Substitutions in an antibody Fv directed at ferrous iron transport protein A

The Fv covered a surface of Corynebacterium ferrous iron transport protein A made up of the N-terminal strand and its neighbours, an acidic loop and an adjoining helix. All structures were computed, and each outcome reflects a prediction about the interface, not a measured affinity.

Target sequence: MIAILAEMEKGQRGRLDGIDHDNVSPECYRRFSQLGFREGCSIEITHHTAGGGVVVRVGSSRYALDAHTARAMRLQV

Starting Fv: VH: EVQLVESGGGLVQPKGSLKLSCAASGFSTKYISFNWVRQAPGKGLEWVARIQTKAKNYVTYYADSVKDRFTISRDDSQSMLYLQMNNLKTEDTAMYYCVRDIFNYWGQGTSVTVSS VL: DIQMTQSPASLSASVGETVTITCRASGNIKGYLAWFQQKQGKSPQLLVYNADLLRDGVPSRFSGSGSGTQYSLKINSLQPEDFGSYYCQHRSSYPYTFGGGTKLEIK

A model of the two together, with the target as the first chain:
């Protein structure tokens, strides 16, 4: 089942299905790939932030994603 | 599992109309953009149209070859994508594919033949 | 509009060989390029996105490279299942144009 990152709850995890470039700039899309946001990578929601963003864990790193980015990321759960 | 199933293809005369459907299952469609891609017999792939999400106000984009004749639309409550094709031409003859936003999932296609 | 010129149009090779397919864009597409494989009678399948990232489950013998206007798909140690047609596609701007395709046939 594919879920949208922005709609997932704290503590949920999944594997990245893809990032919709309609909701992120081409430059941001490439930046996320360089940070390890690649198809199949494991992503865990640590908490939600004001304005609809989320903080996620990818490997040993944590990233704060704004609401637009969080709506663009799809995870296989 | 993720599935996209096209239907509504067939034989139609030039200047006729046809409406294609794509039924999506295995995911929520409301945050996902969709495309139509076509392939004429023995030819390569041609991107036809894209429709963005409700968050992007359902903005649509079209290839010049189909602009003003084709209309892409969606119904997220029914998990359906559509392609209304008007004023059809013989060069519109192709297999039509329903495709998710980043082209990672494709339907099996539905065949459209425009012939006198 | 950005046009994609793909070469060669056809290619014959033997199992075990290494082949390279190229795409040239008419303008800078900044690495927003994908590669697809299509077998006879089947829907296309995404192999590579963002120029050099393999889709999960794609064998490591496939690799993508390039920047700017010049991009390549390399297939090392060809296997019987690799024969078919290959297409590049850019996604840097609308319309999303495909290359003309490369038919990879067994020699």
């Amino acid at each position: 089942m594919i879920a949208i990152l922005a709609e997932m709850e704290k503590g949920q995890r999944g594997r990245l299905d893809g990032i919709d470039h309609d909701n992120v700039s081409p430059e941001c899309y490439r930046r996320f790939s360089q940070l390890g946001f690649r198809e199949g990578c494991s992503i865990e929601i640590t908490h939600h932030t004001a304005g609809g963003g989320v903080v996620v864990r990818v490997g040993s790193s944590r990233y704060a994603l704004d609401a637009h980015t969080a709506r663009a990321m799809r995870l296989q759960v | 599992e993720v599935q996209l199933v096209e239907s509504g293809g067939g034989l139609v005369q030039p200047k006729g109309s046809l409406k294609l459907s794509c039924a999506a299952s295995g995911f929520s469609t409301k945050y996902i953009s969709f495309n139509w891609v076509r392939q004429a017999p023995g030819k390569g792939l041609e991107w036809v149209a894209r429709i963005q999400t409700k968050a992007k106000n359902y903005v649509t984009y079209y290839a010049d070859s189909v602009k003003d004749r084709f209309t892409i639309s969606r119904d997220d409550s029914q998990s359906m994508l559509y392609l209304q094709m008007n004023n059809l031409k013989t060069e519109d003859t192709a297999m039509y594919y329903c495709v998710r936003d980043i082209f990672n999932y494709w339907g099996q296609g539905t065949s459209v033949t425009v012939s006198s | 509009d950005i046009q994609m010129t793909q070469s060669p149009a056809s290619l014959s090779a033997s199992v075990g060989e290494t082949v390279t397919i190229t795409c040239r864009a008419s303008g800078n597409i900044k690495g927003y390029l994908a590669w697809f494989q299509q077998k006879q009678g089947k829907s296309p399948q995404l192999l590579v996105y963002n120029a050099d990232l393999l889709r999960d489950g794609v064998p490591s013998r496939f690799s993508g490279s390039g920047s700017g206007t010049q991009y390549s798909l390399k297939i090392n140690s060809l296997q019987p299942e690799d024969f078919g047609s290959y297409y590049c596609q850019h996604r840097s701007s609308y319309p999303y144009t495909f290359g003309g395709g490369t038919k990879l046939e067994i020699k």

Numbering runs sequentially along each chain. Binder residues are marked HC (heavy chain) or LC (light chain), and unmarked residues belong to the target. Initially, the HC met Ile2, Ile4, Glu7, Asp17, Asp22 and Arg74, while the LC met His21, Pro26, Tyr29, Arg38 and Glu39. Each mutant was made from, and compared with, the best design so far, called the template.

(1) HC Gln52→Tyr replaced a CDR-H2 residue that lay against Asp22 and hydrogen-bonded to it. The mutant was predicted to weaken binding. Its pose was too uncertain to interpret, but a bulky ring may have fitted poorly where the slimmer amide reached the carboxylate.

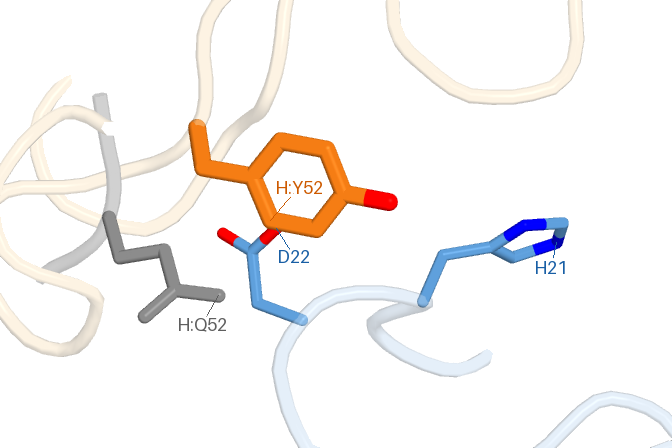
HC Gln52→Tyr near His21 and Asp22, with the old side chain in gray, the new one in orange and target residues in blue. In every panel, a dashed line is a polar contact in that particular model; the description keeps to bonds found in a majority of the models.

(2) LC Tyr49→Leu altered a framework residue that grazed Tyr29, Arg38 and Glu39. Binding was predicted to weaken, and no reliable complex emerged. The tyrosine may have mattered more than its light contacts suggested, perhaps by supporting CDR-L2.

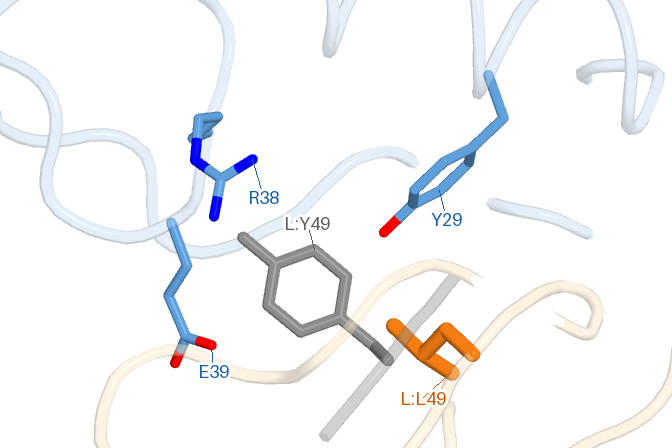
LC Tyr49→Leu beside Tyr29, Arg38 and Glu39.

(3) HC Ile32→Ser + LC Tyr49→Ser shortened a CDR-H1 residue resting on Arg74, along with the same framework tyrosine. The pair was predicted to weaken binding and left the docking uncertain. Lost packing surface was a plausible cause, although the two effects could not be separated.

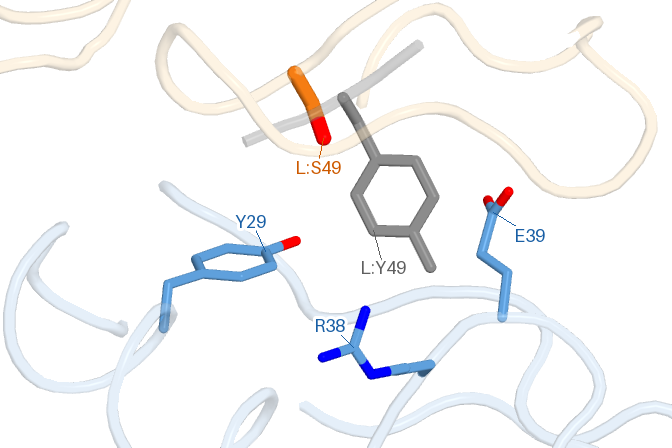
LC Tyr49→Ser with Tyr29, Arg38 and Glu39.

(4) HC Asn104→Ala trimmed a CDR-H3 residue in marginal contact with Asp17. Weaker binding was predicted, again without a dependable pose. So faint a contact did not explain the result.

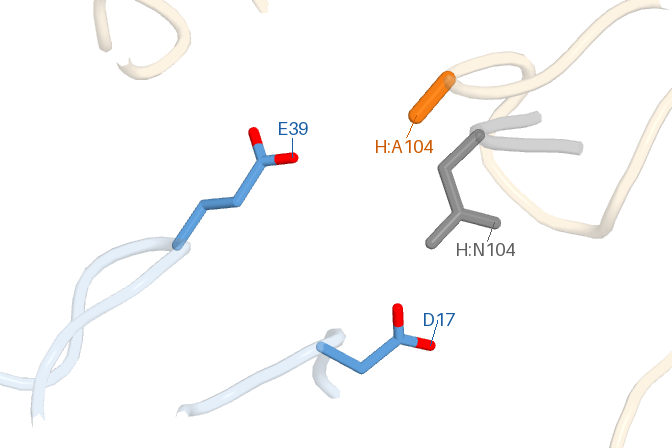
HC Asn104→Ala with Asp17 and Glu39.

(5) HC Ser28→Thr + HC Tyr31→His changed CDR-H1, where the serine brushed Ile2 and the tyrosine lay on Ile4 and Glu7, hydrogen-bonding to the latter. This mutant was predicted to strengthen binding and became the template. HC Thr28 packed against Met1 and hydrogen-bonded to the Ile2 backbone. HC His31 contacted Ile2, Ile4 and Arg74, and HC Ile32 also reached Ile2. A closer fit to the hydrophobic strand apparently outweighed the lost bond to Glu7, though neither substitution was tested alone.

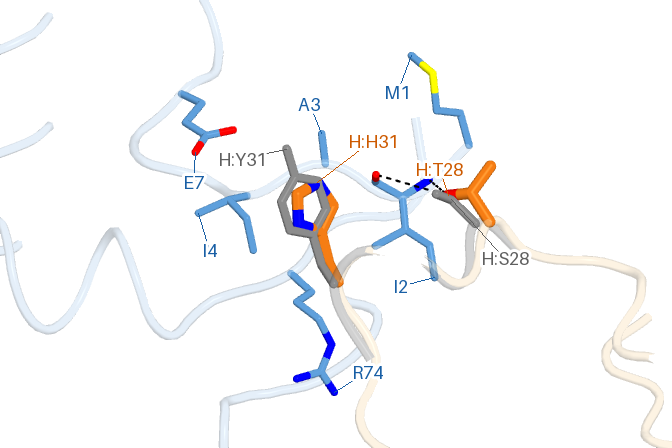
HC Ser28→Thr + HC Tyr31→His near Met1, Ile2, Ile4, Glu7 and Arg74, with the old binder superposed on the new pose.

(6) HC His31→Glu exchanged the ring that now touched Ile2, Ile4 and Arg74 for an acid. The substitution was predicted to weaken binding sharply, and the Fv could not be placed with confidence. A charge probably suited the isoleucine patch poorly, and nearby Glu7 may have repelled it.

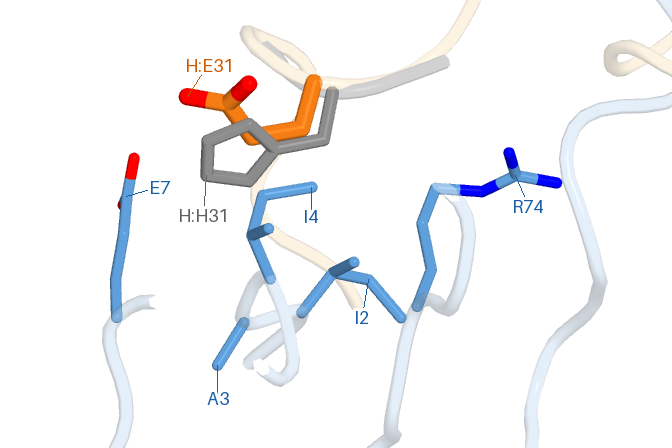
HC His31→Glu with Ile2, Ala3, Ile4, Glu7 and Arg74.

(7) LC Arg91→Tyr changed a CDR-L3 residue lying against His21. Binding was predicted to strengthen, and the substitution was carried forward. The tyrosine kept that contact, although HC Arg50 lost its salt bridge to Asp22 and LC Asn50 left Tyr29. A neutral aromatic ring was likely a better partner for the imidazole than a flexible cation.

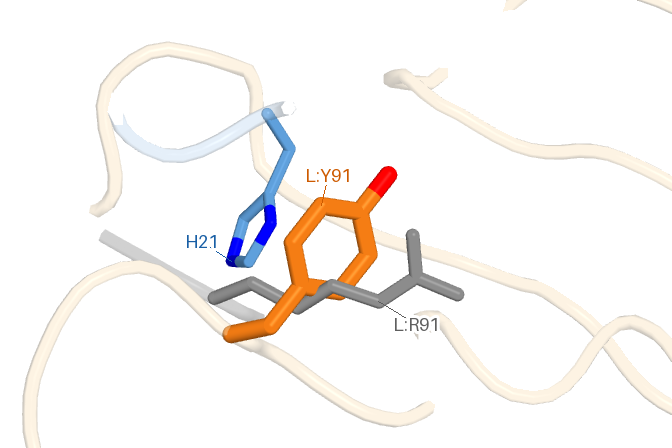
LC Arg91→Tyr next to His21.

(8) LC Tyr96→Lys replaced a CDR-L3 residue that hydrogen-bonded to His21. The change was predicted to weaken binding. The lysine only skimmed His21, and HC Asp101 came close to the similarly charged Asp17. Losing the ring and its hydrogen bond probably loosened the hold on the histidine.

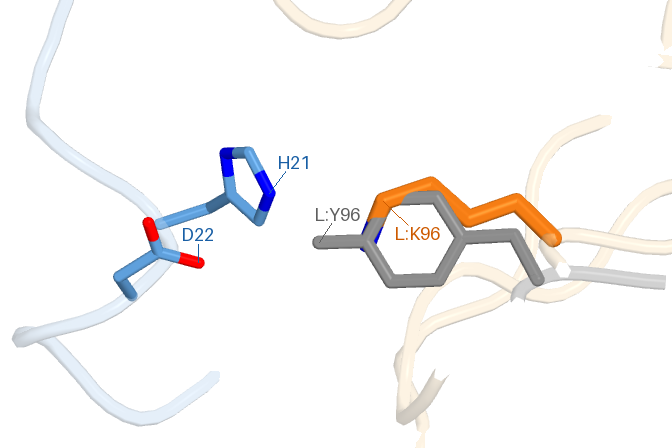
LC Tyr96→Lys with His21 and Asp22.

(9) LC Tyr32→Trp + LC Asn50→Trp enlarged CDR-L1 and CDR-L2 residues that both rested on Pro26. Together they were predicted to weaken binding. Both tryptophans touched Pro26 and Tyr29, with LC Trp32 also reaching His21 and LC Trp50 reaching Arg30, while LC Lys30 joined them on Pro26. However, HC Phe27 lost Ile2 and LC Tyr49 lost Tyr29, suggesting that the added bulk displaced existing packing.

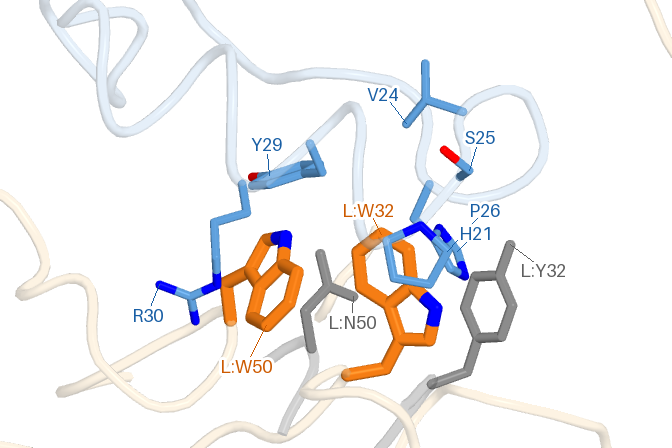
LC Tyr32→Trp + LC Asn50→Trp around His21, Pro26, Tyr29 and Arg30.

(10) HC Asn104→Lys revisited a position that by now had no persistent target contact. Predicted binding was essentially unchanged, so the template was retained. The lysine formed a salt bridge with Glu39 while LC Arg55 lost its own, so one ion pair seemingly just replaced another.

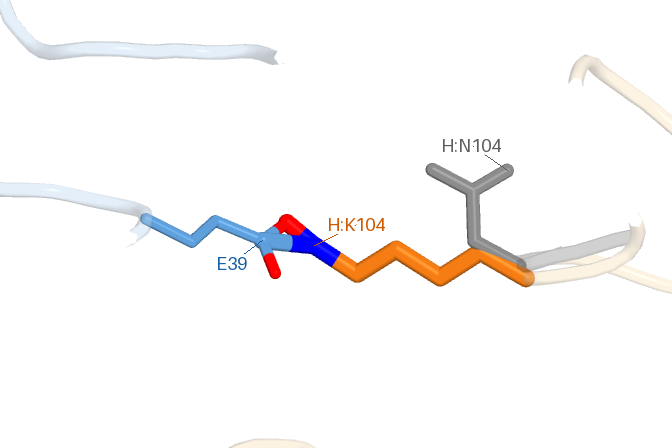
HC Asn104→Lys near Glu39.

(11) HC Gly26→Pro + LC Tyr94→His altered CDR-H1 and CDR-L3 positions that did not consistently touch the target. The combination was predicted to strengthen binding and was adopted. Neither new residue made a lasting contact, but HC Arg50 regained its salt bridge to Asp22, and HC Ile32 moved off Ile2. The benefit was presumably indirect, perhaps through loop shape or stiffness, and could not be assigned to either substitution.

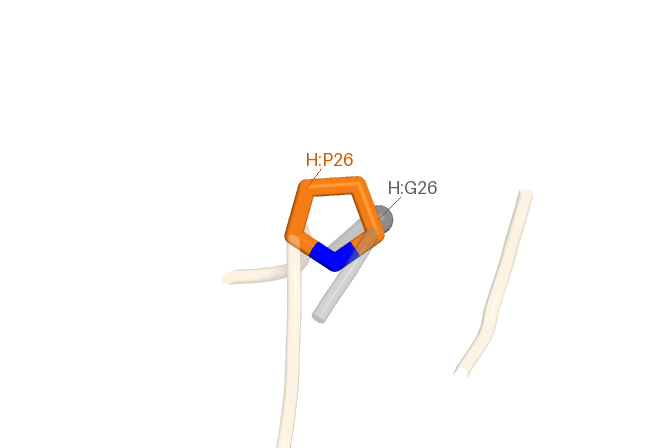
HC Gly26→Pro, with no target residue near enough to be drawn.

(12) LC Tyr91→Arg + LC Tyr96→Ser removed the tyrosines that respectively packed against and hydrogen-bonded to His21. Predicted binding weakened greatly. The arginine scarcely reached His21, and the serine made no stable contact. New contacts from LC Asn50 to Tyr29 and from the LC Leu54 backbone to Arg38 did not compensate. Together with mutants 7 and 8, this suggested that His21 favored aromatic neighbours.

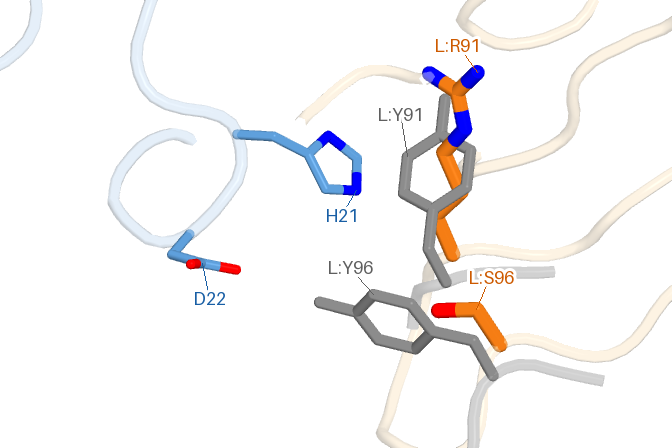
LC Tyr91→Arg + LC Tyr96→Ser with His21 and Asp22.

(13) HC Ile102→Gly removed a CDR-H3 side chain that pressed on His21. This was predicted to strengthen binding, and the mutant became the template. The glycine hardly touched His21, but HC Lys56 gained a hydrogen bond to Asn23 and HC His31 packed on Ile2, while HC Asp101 approached the like charge of Asp20. Extra room or flexibility may have let the other loops settle more closely.

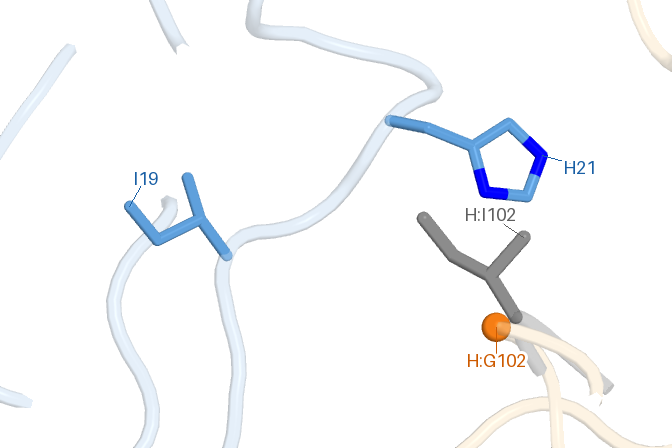
HC Ile102→Gly beside Ile19 and His21.

(14) HC His31→Arg + HC Arg100→Asn replaced the histidine covering Ile2, Ala3 and Ile4 and a CDR-H3 arginine that paired with Asp17 despite lying near Arg74. The mutant was predicted to weaken binding severely and gave no trustworthy pose. Charge on the hydrophobic strand, as in mutant 6, or loss of the salt bridge could have been responsible.

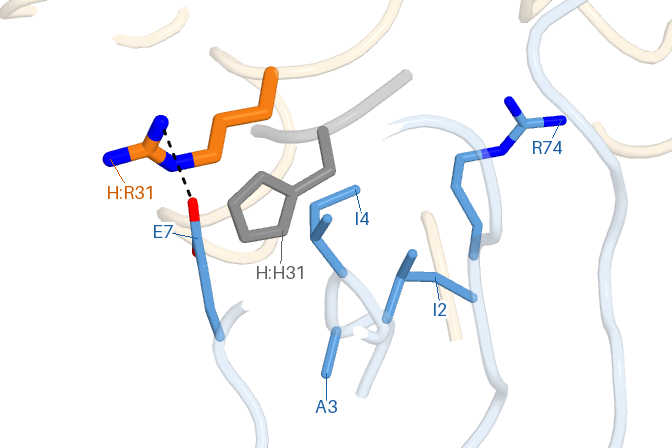
HC His31→Arg with Ile2, Ala3, Ile4, Glu7 and Arg74.

(15) HC Ile32→Arg + LC Tyr91→Gln changed residues that packed against Arg74 and His21, respectively. Much weaker binding was predicted. The new arginine paired with Asp17 but lay against the positive Arg74, and the glutamine still touched His21. HC Asp101 gained a salt bridge to Arg74 and LC Tyr32 reached His21, but HC Thr28 lost Met1 and the Ile2 backbone, and HC His31 lost Ala3. Repulsion, a looser grip on the strand and the missing ring may all have contributed.

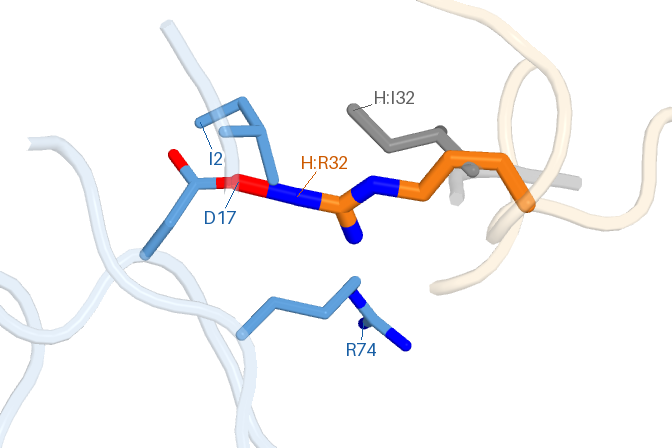
HC Ile32→Arg with Ile2, Asp17 and Arg74.

Mutant 13 was the best design overall, with a confidently modelled interface and far stronger predicted binding than the starting Fv. It carried HC Gly26→Pro + HC Ser28→Thr + HC Tyr31→His + HC Ile102→Gly + LC Arg91→Tyr + LC Tyr94→His.

Final Fv: VH: EVQLVESGGGLVQPKGSLKLSCAASPFTTKHISFNWVRQAPGKGLEWVARIQTKAKNYVTYYADSVKDRFTISRDDSQSMLYLQMNNLKTEDTAMYYCVRDGFNYWGQGTSVTVSS VL: DIQMTQSPASLSASVGETVTITCRASGNIKGYLAWFQQKQGKSPQLLVYNADLLRDGVPSRFSGSGSGTQYSLKINSLQPEDFGSYYCQHYSSHPYTFGGGTKLEIK

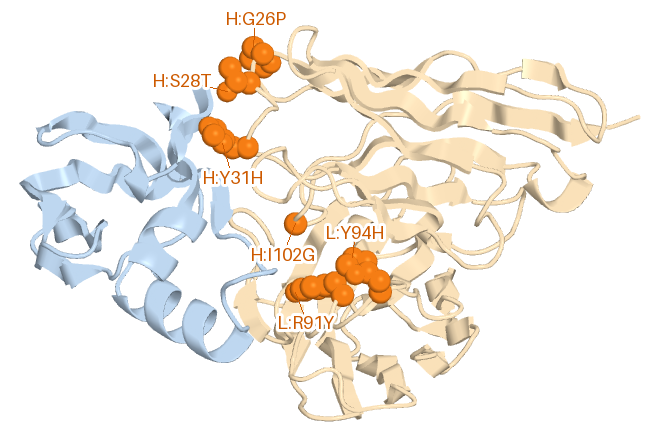
The final complex, with the target in pale blue, the binder in pale orange and side chains that differ from the start as orange spheres.

Overall, the predictions favored largely uncharged side chains on the strand from Met1 to Ile4, supplied by HC Phe27, HC Thr28 and HC His31, with HC Ile32 against Arg74. At His21 they favored tyrosines at LC 91 and LC 96, with room left at HC 102. The acidic residues were met by basic or polar partners: HC Arg100 at Asp17, HC Lys56 at Asp20 and Asp22, HC Arg50 and HC Gln52 at Asp22, and LC Arg55 and HC Tyr105 at Glu39. The helix was covered by LC Tyr32, LC Tyr49, LC Asn50 and LC Leu53, with LC Asp52 pairing with Arg30. The predictions argued against charged residues at HC 31, an aromatic ring at HC 52, paired tryptophans over Pro26, and replacing the tyrosines at LC 49, LC 91 or LC 96. Added contacts brought no predicted gain when they came at the expense of those on the N-terminal strand.